Side-chain changes in a minibinder designed against a tellurite methyltransferase

A loop phenylalanine stood out in the site addressed on this target, a tellurite methyltransferase from Oceanospirillales. In the starting model, side chains from two helices of an 83-residue minibinder gathered around its ring. All structures were computed, and all effects on binding were inferred from those models rather than measured.

Target sequence, possibly a single domain of the protein: MTDTDGKAADRSALWNTRYRSKAKMIAPLPTGLQAKLQQLRKGRTLDLACGEGAASLQLAAEGHDVVAVDFAQEGLNRLQLFAEQQRVNVELHELDLNVQGALSALGRFDNIVVLRYLPELSLLRQLPDLMVPSGRLFISTFNQDHHRQTGFSQRFCLKPGELLNSLPQLSLIEYEDGTEKEEPMDSYIFQK

Starting binder sequence: MRRGRYERNMERFKKYYQDRDDYFIWFLYALEDLEEEVRNGEVDKEEAEEELEEIEKLVKKYLPADLEIPSELEELMERILRI

At the outset, binder F13 in helix 1 and I25, W26 and Y29 in helix 2 surrounded target F152. Helix 1 also lay along target Q149 and T150, while binder E32 and D33 paired with target R155. Each round applied one or two changes to the parent, meaning the best design up to that point.

Round 1. Variant I25R had a far higher predicted affinity for the target than the parent. The isoleucine, in helix 2, had rested against target F152. The arginine instead formed a salt bridge with target D70 and hydrogen bonds to the backbone of target A49 and R116. The binder shifted, and its R12 and Y17 gained hydrogen bonds to the target backbone at Q149 and P28, respectively. A long side chain ending in several hydrogen-bond donors probably suited this cluster of oxygen atoms, to which isoleucine could offer no polar partner. I25R was carried forward.

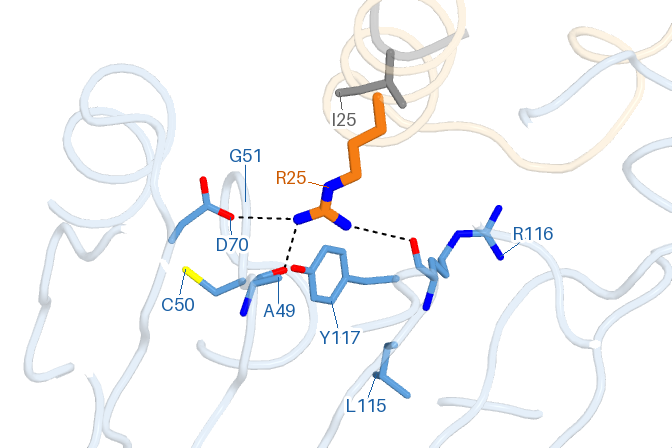
I25R, with the old side chain in gray, the new one in orange and target residues, including A49, D70, L115 and R116, in blue. Only one of the repeated predictions is pictured each time, with dashes for its possible hydrogen bonds; the text follows the consensus of the predictions, so the two can differ.

Round 2. Computed against the parent, Y17F was strongly negative for binding. Binder Y17, in the loop between helices 1 and 2, had hydrogen-bonded to the backbone of target A27 and P28 and lain against target P30 and R116. The variant could not be placed reliably on the target. Because phenylalanine lacks only the hydroxyl of tyrosine, that group appeared to help anchor the loop in this parent. The change was discarded.

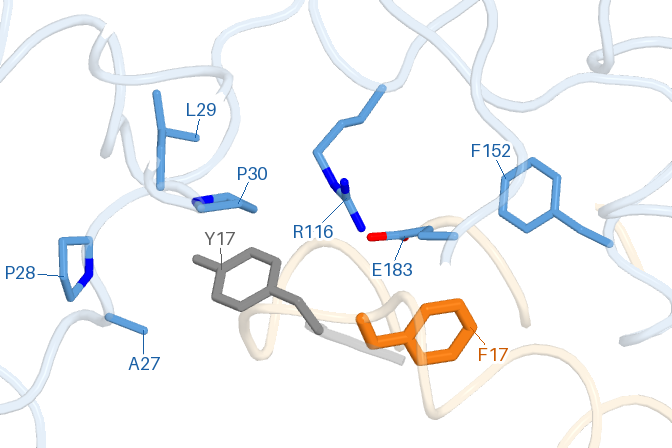
Y17F, with the variant laid onto the parent's pose beside target A27, P28, P30 and R116.

Round 3. The P64L variant was predicted to bind much less tightly than the parent. Neither proline nor leucine made a lasting target contact from this loop position. Elsewhere, binder L67 met target R18, but binder R12 lost its hydrogen bond to target Q149 and binder D22 its packing against target R116. Proline restricts the backbone and may have held the loop in shape, although the contacts did not explain so large a loss. P64 was retained.

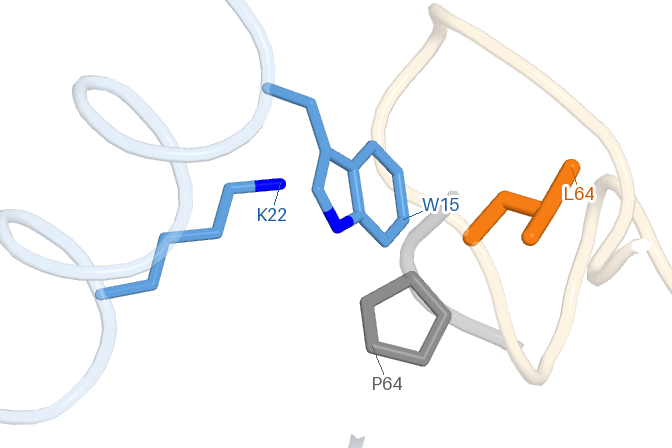
P64L, shown with target W15 and K22.

Round 4. F13A+P70M gave what was expected to be a far poorer binder than the parent. From helix 1, F13 had filled a space among target F142, H146, T150 and F152, whereas alanine reached only T150. The loop residue P70 had grazed target E74, and methionine found no steady partner. The binder also adopted a different pose. Leaving the largely aromatic patch unfilled was a plausible cause, but the two changes were not separated. Neither was kept.

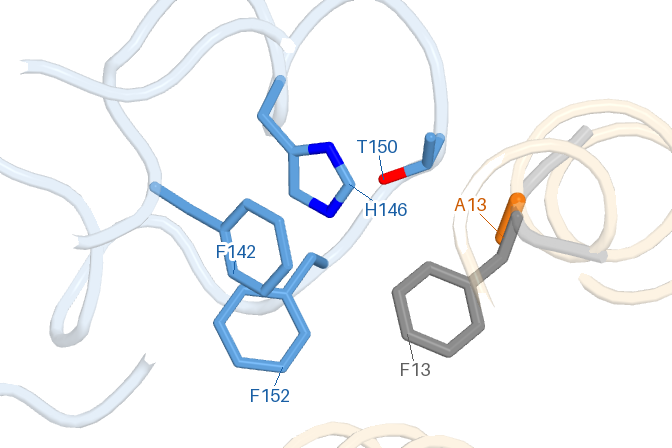
F13A, shown with target F142, H146, T150 and F152.

Round 5. For variant D22Y, modelled affinity was far lower than that of the parent. The aspartate, early in helix 2, had formed a salt bridge with target R116; the tyrosine leaned on target F142 instead. Binder D19 took over the pairing with R116, but binder Y17 lost hydrogen bonds to target P28 and R116. In this parent, where binder F13 already contacted F142, a second ring may have had too little room to repay those losses. The parent stayed unchanged.

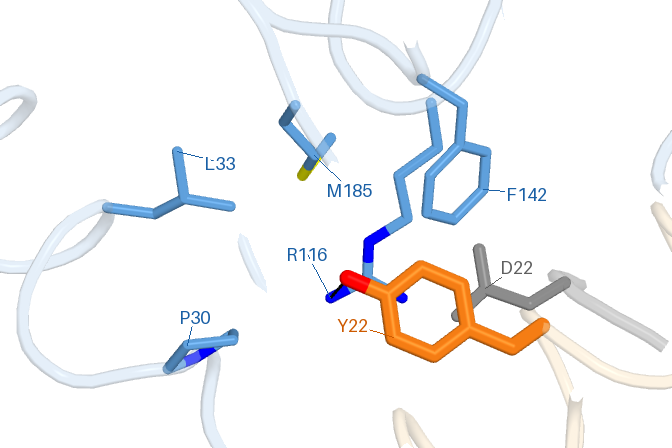
D22Y, shown with target P30, R116, F142 and M185.

Round 6. The computed outcome of R20E+A65R was negative for binding. In helix 2, R20 had formed salt bridges with target E52 and E74, despite lying near the like charge of target R78. Glutamate paired with target R18 instead, and the new loop arginine at position 65 only brushed target S21 and K22. The pose shifted, and binder Y17 lost contacts with target P28, P30 and R116. Reversing a charge beside two acidic residues was the likelier cause, though it was not tested alone. Both changes were dropped.

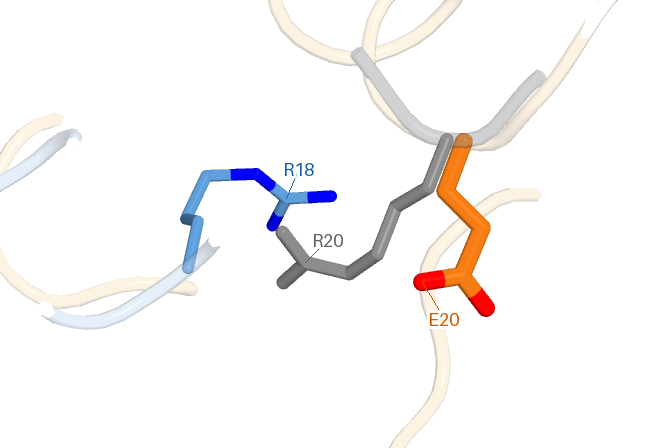
R20E beside target R18, with the parent laid onto the new pose.

Round 7. The D33E variant was expected to bind far less tightly than the parent. Binder D33, further along helix 2, had made a hydrogen bond to target S153 and a salt bridge with target R155. With glutamate, no dependable arrangement of the complex emerged. Since the charge was preserved, the extra methylene group probably put the carboxylate out of register with its partners. D33 was retained.

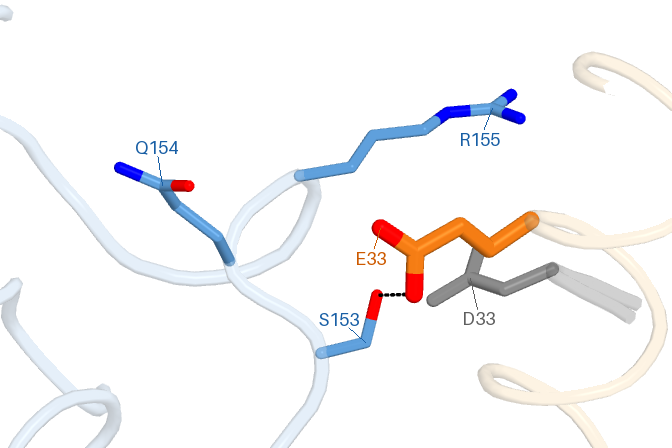
D33E, shown with target S153, Q154 and R155.

Round 8. R20W+L28A yielded a much poorer predicted binder than the parent. Both positions lay in helix 2, where R20 had paired with target E52 and E74 and L28 had rested on target F71. Tryptophan removed the complementary charge, and alanine removed most of a nonpolar side chain. The variant's position on the target was uncertain, so either loss, or both, could have been responsible. The pair was discarded.

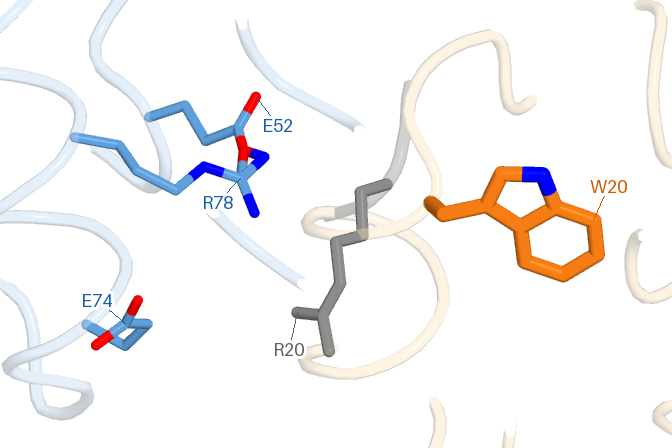
R20W, shown with target E52, E74 and R78.

Round 9. Variant A65E had a predicted affinity similar to the parent's. The loop alanine had made no persistent target contact, and glutamate only skimmed target R18. A fleeting approach between opposite charges at the rim of an interface often contributes little, because water competes for both groups. The change appeared to be tolerated but was not carried forward.

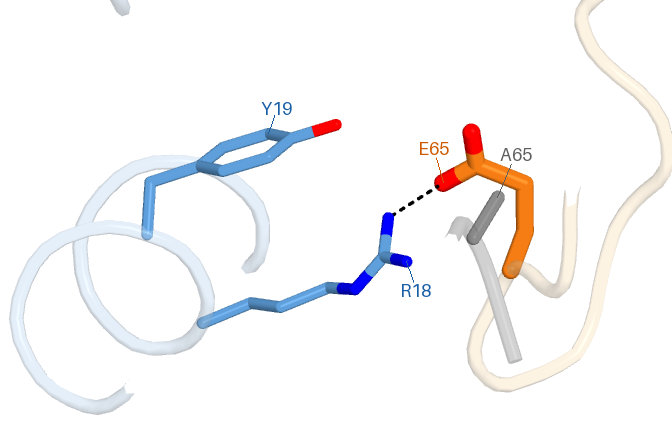
A65E, shown with target R18 and Y19.

Round 10. Relative to the parent, F24W was computed to be strongly negative for binding. Binder F24, in helix 2, had lain against target F71, and the tryptophan variant gave no trustworthy model of the complex. Aromatic character alone was evidently insufficient. The larger indole may not have fitted where binder F24 and L28 shared one target ring. F24 was retained.

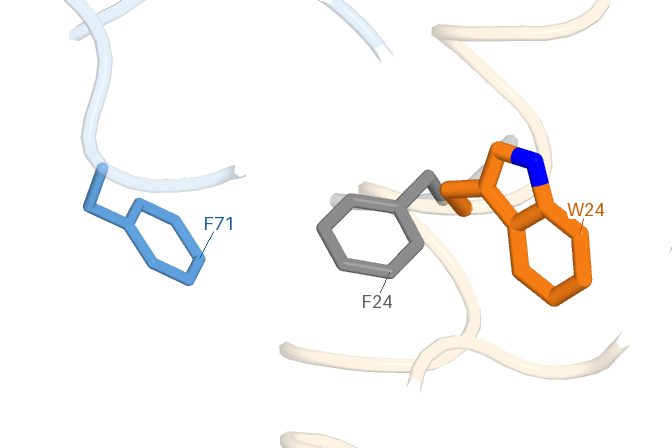
F24W beside target F71, with the variant laid onto the parent's pose.

Round 11. The R25K+D33N variant was predicted to bind much more weakly than the parent. These helix 2 residues had held separate polar sites: R25 at target A49, D70 and R116, and D33 at target S153 and R155. Lysine kept the positive charge but lacked arginine's broad array of donors, while asparagine kept the size of aspartate but lacked its charge. No binding mode could be assigned with confidence, and the loss could not be divided between the changes. Neither was kept.

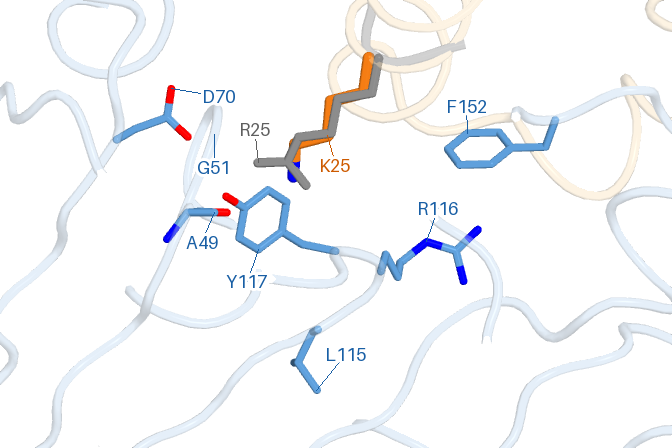
R25K, with the variant laid onto the parent's pose among target A49, D70, L115, R116 and F152.

Round 12. With Y17W, the design was expected to be a far poorer binder than the parent. The loop tyrosine had engaged target A27, P28, P30 and R116, whereas the tryptophan variant could not be positioned with any assurance. Tryptophan can donate a hydrogen bond, but from a bulkier ring and in another direction. Together with round 2, this suggested that both the shape and the hydroxyl of tyrosine mattered in this parent. Y17 was retained.

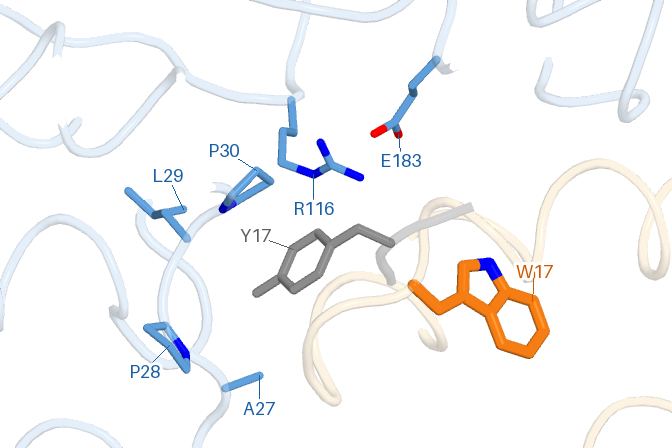
Y17W, with the variant laid onto the parent's pose near target A27, P28, P30 and R116.

Round 13. Variant E72V showed lower modelled affinity than the parent. Binder E72, in helix 4, had sat near the like-charged target E74, and valine made no stable target contact. Binder R20 also ceased to lie close to target R78. Relief of two apparent repulsions would ordinarily help, so the contacts did not explain the result. The modest helix-forming tendency of valine may have played a part. The change was discarded.

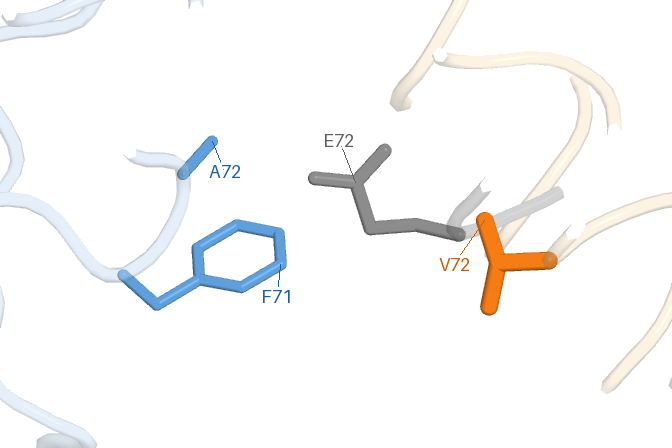
E72V, shown with target F71 and A72.

Round 14. Computed against the parent, F13A+D22Y was positive for binding. Alanine 13 kept only the contact with target T150. Tyrosine 22 gave up the aspartate's salt bridge to target R116, but settled against target F142, H146 and F152, all former partners of binder F13, and added a hydrogen bond to H146. Binder Y17 lost its hydrogen bond to target P28 and gained packing against target F142 and P184. D22Y alone had been strongly unfavorable in round 5, as had F13A alongside P70M in round 4. The likely explanation was that trimming helix 1 opened a space which the ring from helix 2 then filled. Both changes were carried forward, joining I25R.

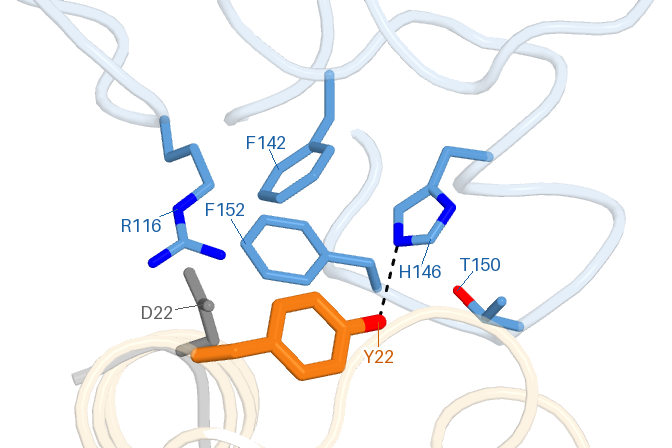
D22Y, shown with target R116, F142, H146, T150 and F152.

Round 15. The R25M variant was predicted to bind far less tightly than the new parent. There, R25 had hydrogen-bonded to the backbone of target A49, L115 and R116 while lying against target F152. Methionine touched target W15 and F152 but made none of those bonds. The pose shifted, breaking the salt bridges from binder R20 to target E52 and from binder D66 to target K22. As with the original isoleucine, nonpolar packing seemed a poor substitute for arginine's donors. R25 was retained.

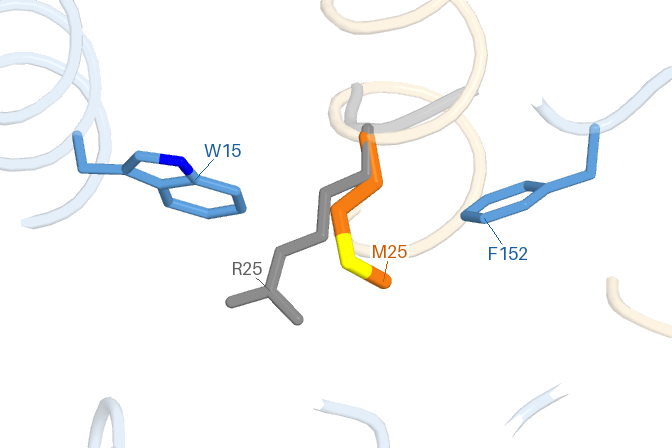
R25M beside target W15 and F152, with the parent laid onto the new pose.

Round 16. Y22L produced a much poorer predicted binder than the parent. The helix 2 tyrosine had fitted among target F142, H146 and F152, and with leucine the placement of the binder became unreliable. Leucine is shorter, is not aromatic and has no side-chain group to hydrogen-bond with H146. With alanine at binder position 13, it probably left the patch underfilled. Y22 was retained.

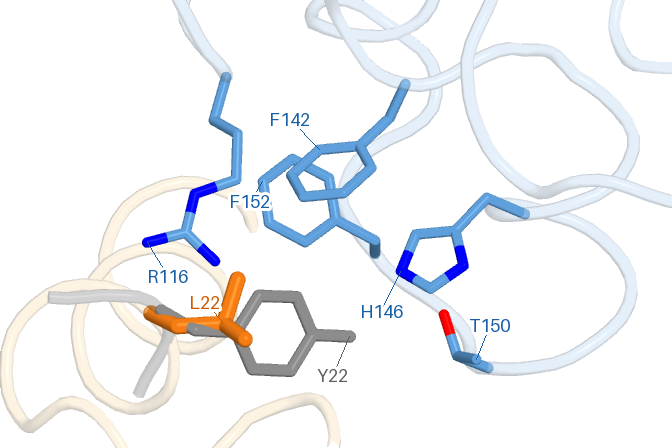
Y22L, with the variant laid onto the parent's pose among target F142, H146, T150 and F152.

The best design overall was that of round 14, I25R+F13A+D22Y. Its interface was modelled with confidence, and it was predicted to bind far better than the starting design.

Final binder sequence: MRRGRYERNMERAKKYYQDRDYYFRWFLYALEDLEEEVRNGEVDKEEAEEELEEIEKLVKKYLPADLEIPSELEELMERILRI

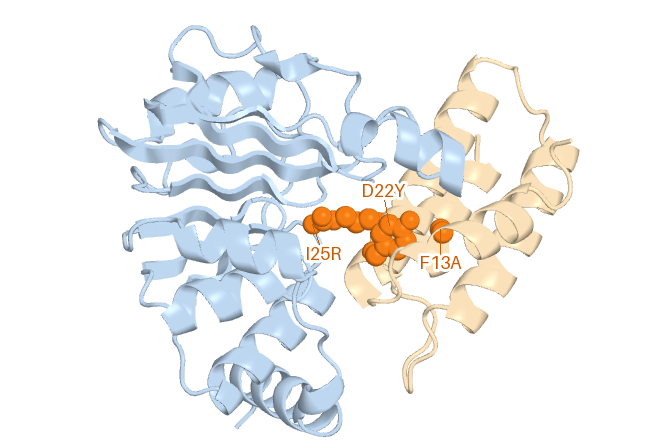
The whole final complex, with the target in pale blue, the binder in pale orange and the side chains changed by F13A, D22Y and I25R as orange spheres.

Taken together, the predictions favored an interface carried mainly by binder helix 2. They favored arginine at position 25, donating hydrogen bonds to the target backbone at A49, L115 and R116, over isoleucine or methionine. For the patch formed by target F142, H146 and F152, they favored one aromatic ring from binder position 13 or 22, best supplied as Y22 with alanine at 13. Variants with rings at both positions, or at neither, fared much worse.

The models also preferred tyrosine at binder position 17 near target P30, phenylalanine at 24 against target F71, and the short acidic side chain of D33 at target S153 and R155. Support for binder R20 near target E52, and for binder L28 on target F71, came only from paired changes. The predictions argued against enlarging residues 17, 24 or 33, removing the hydroxyl of Y17, or assuming that binder P64 and E72 were free to vary because they made little favorable contact when tested.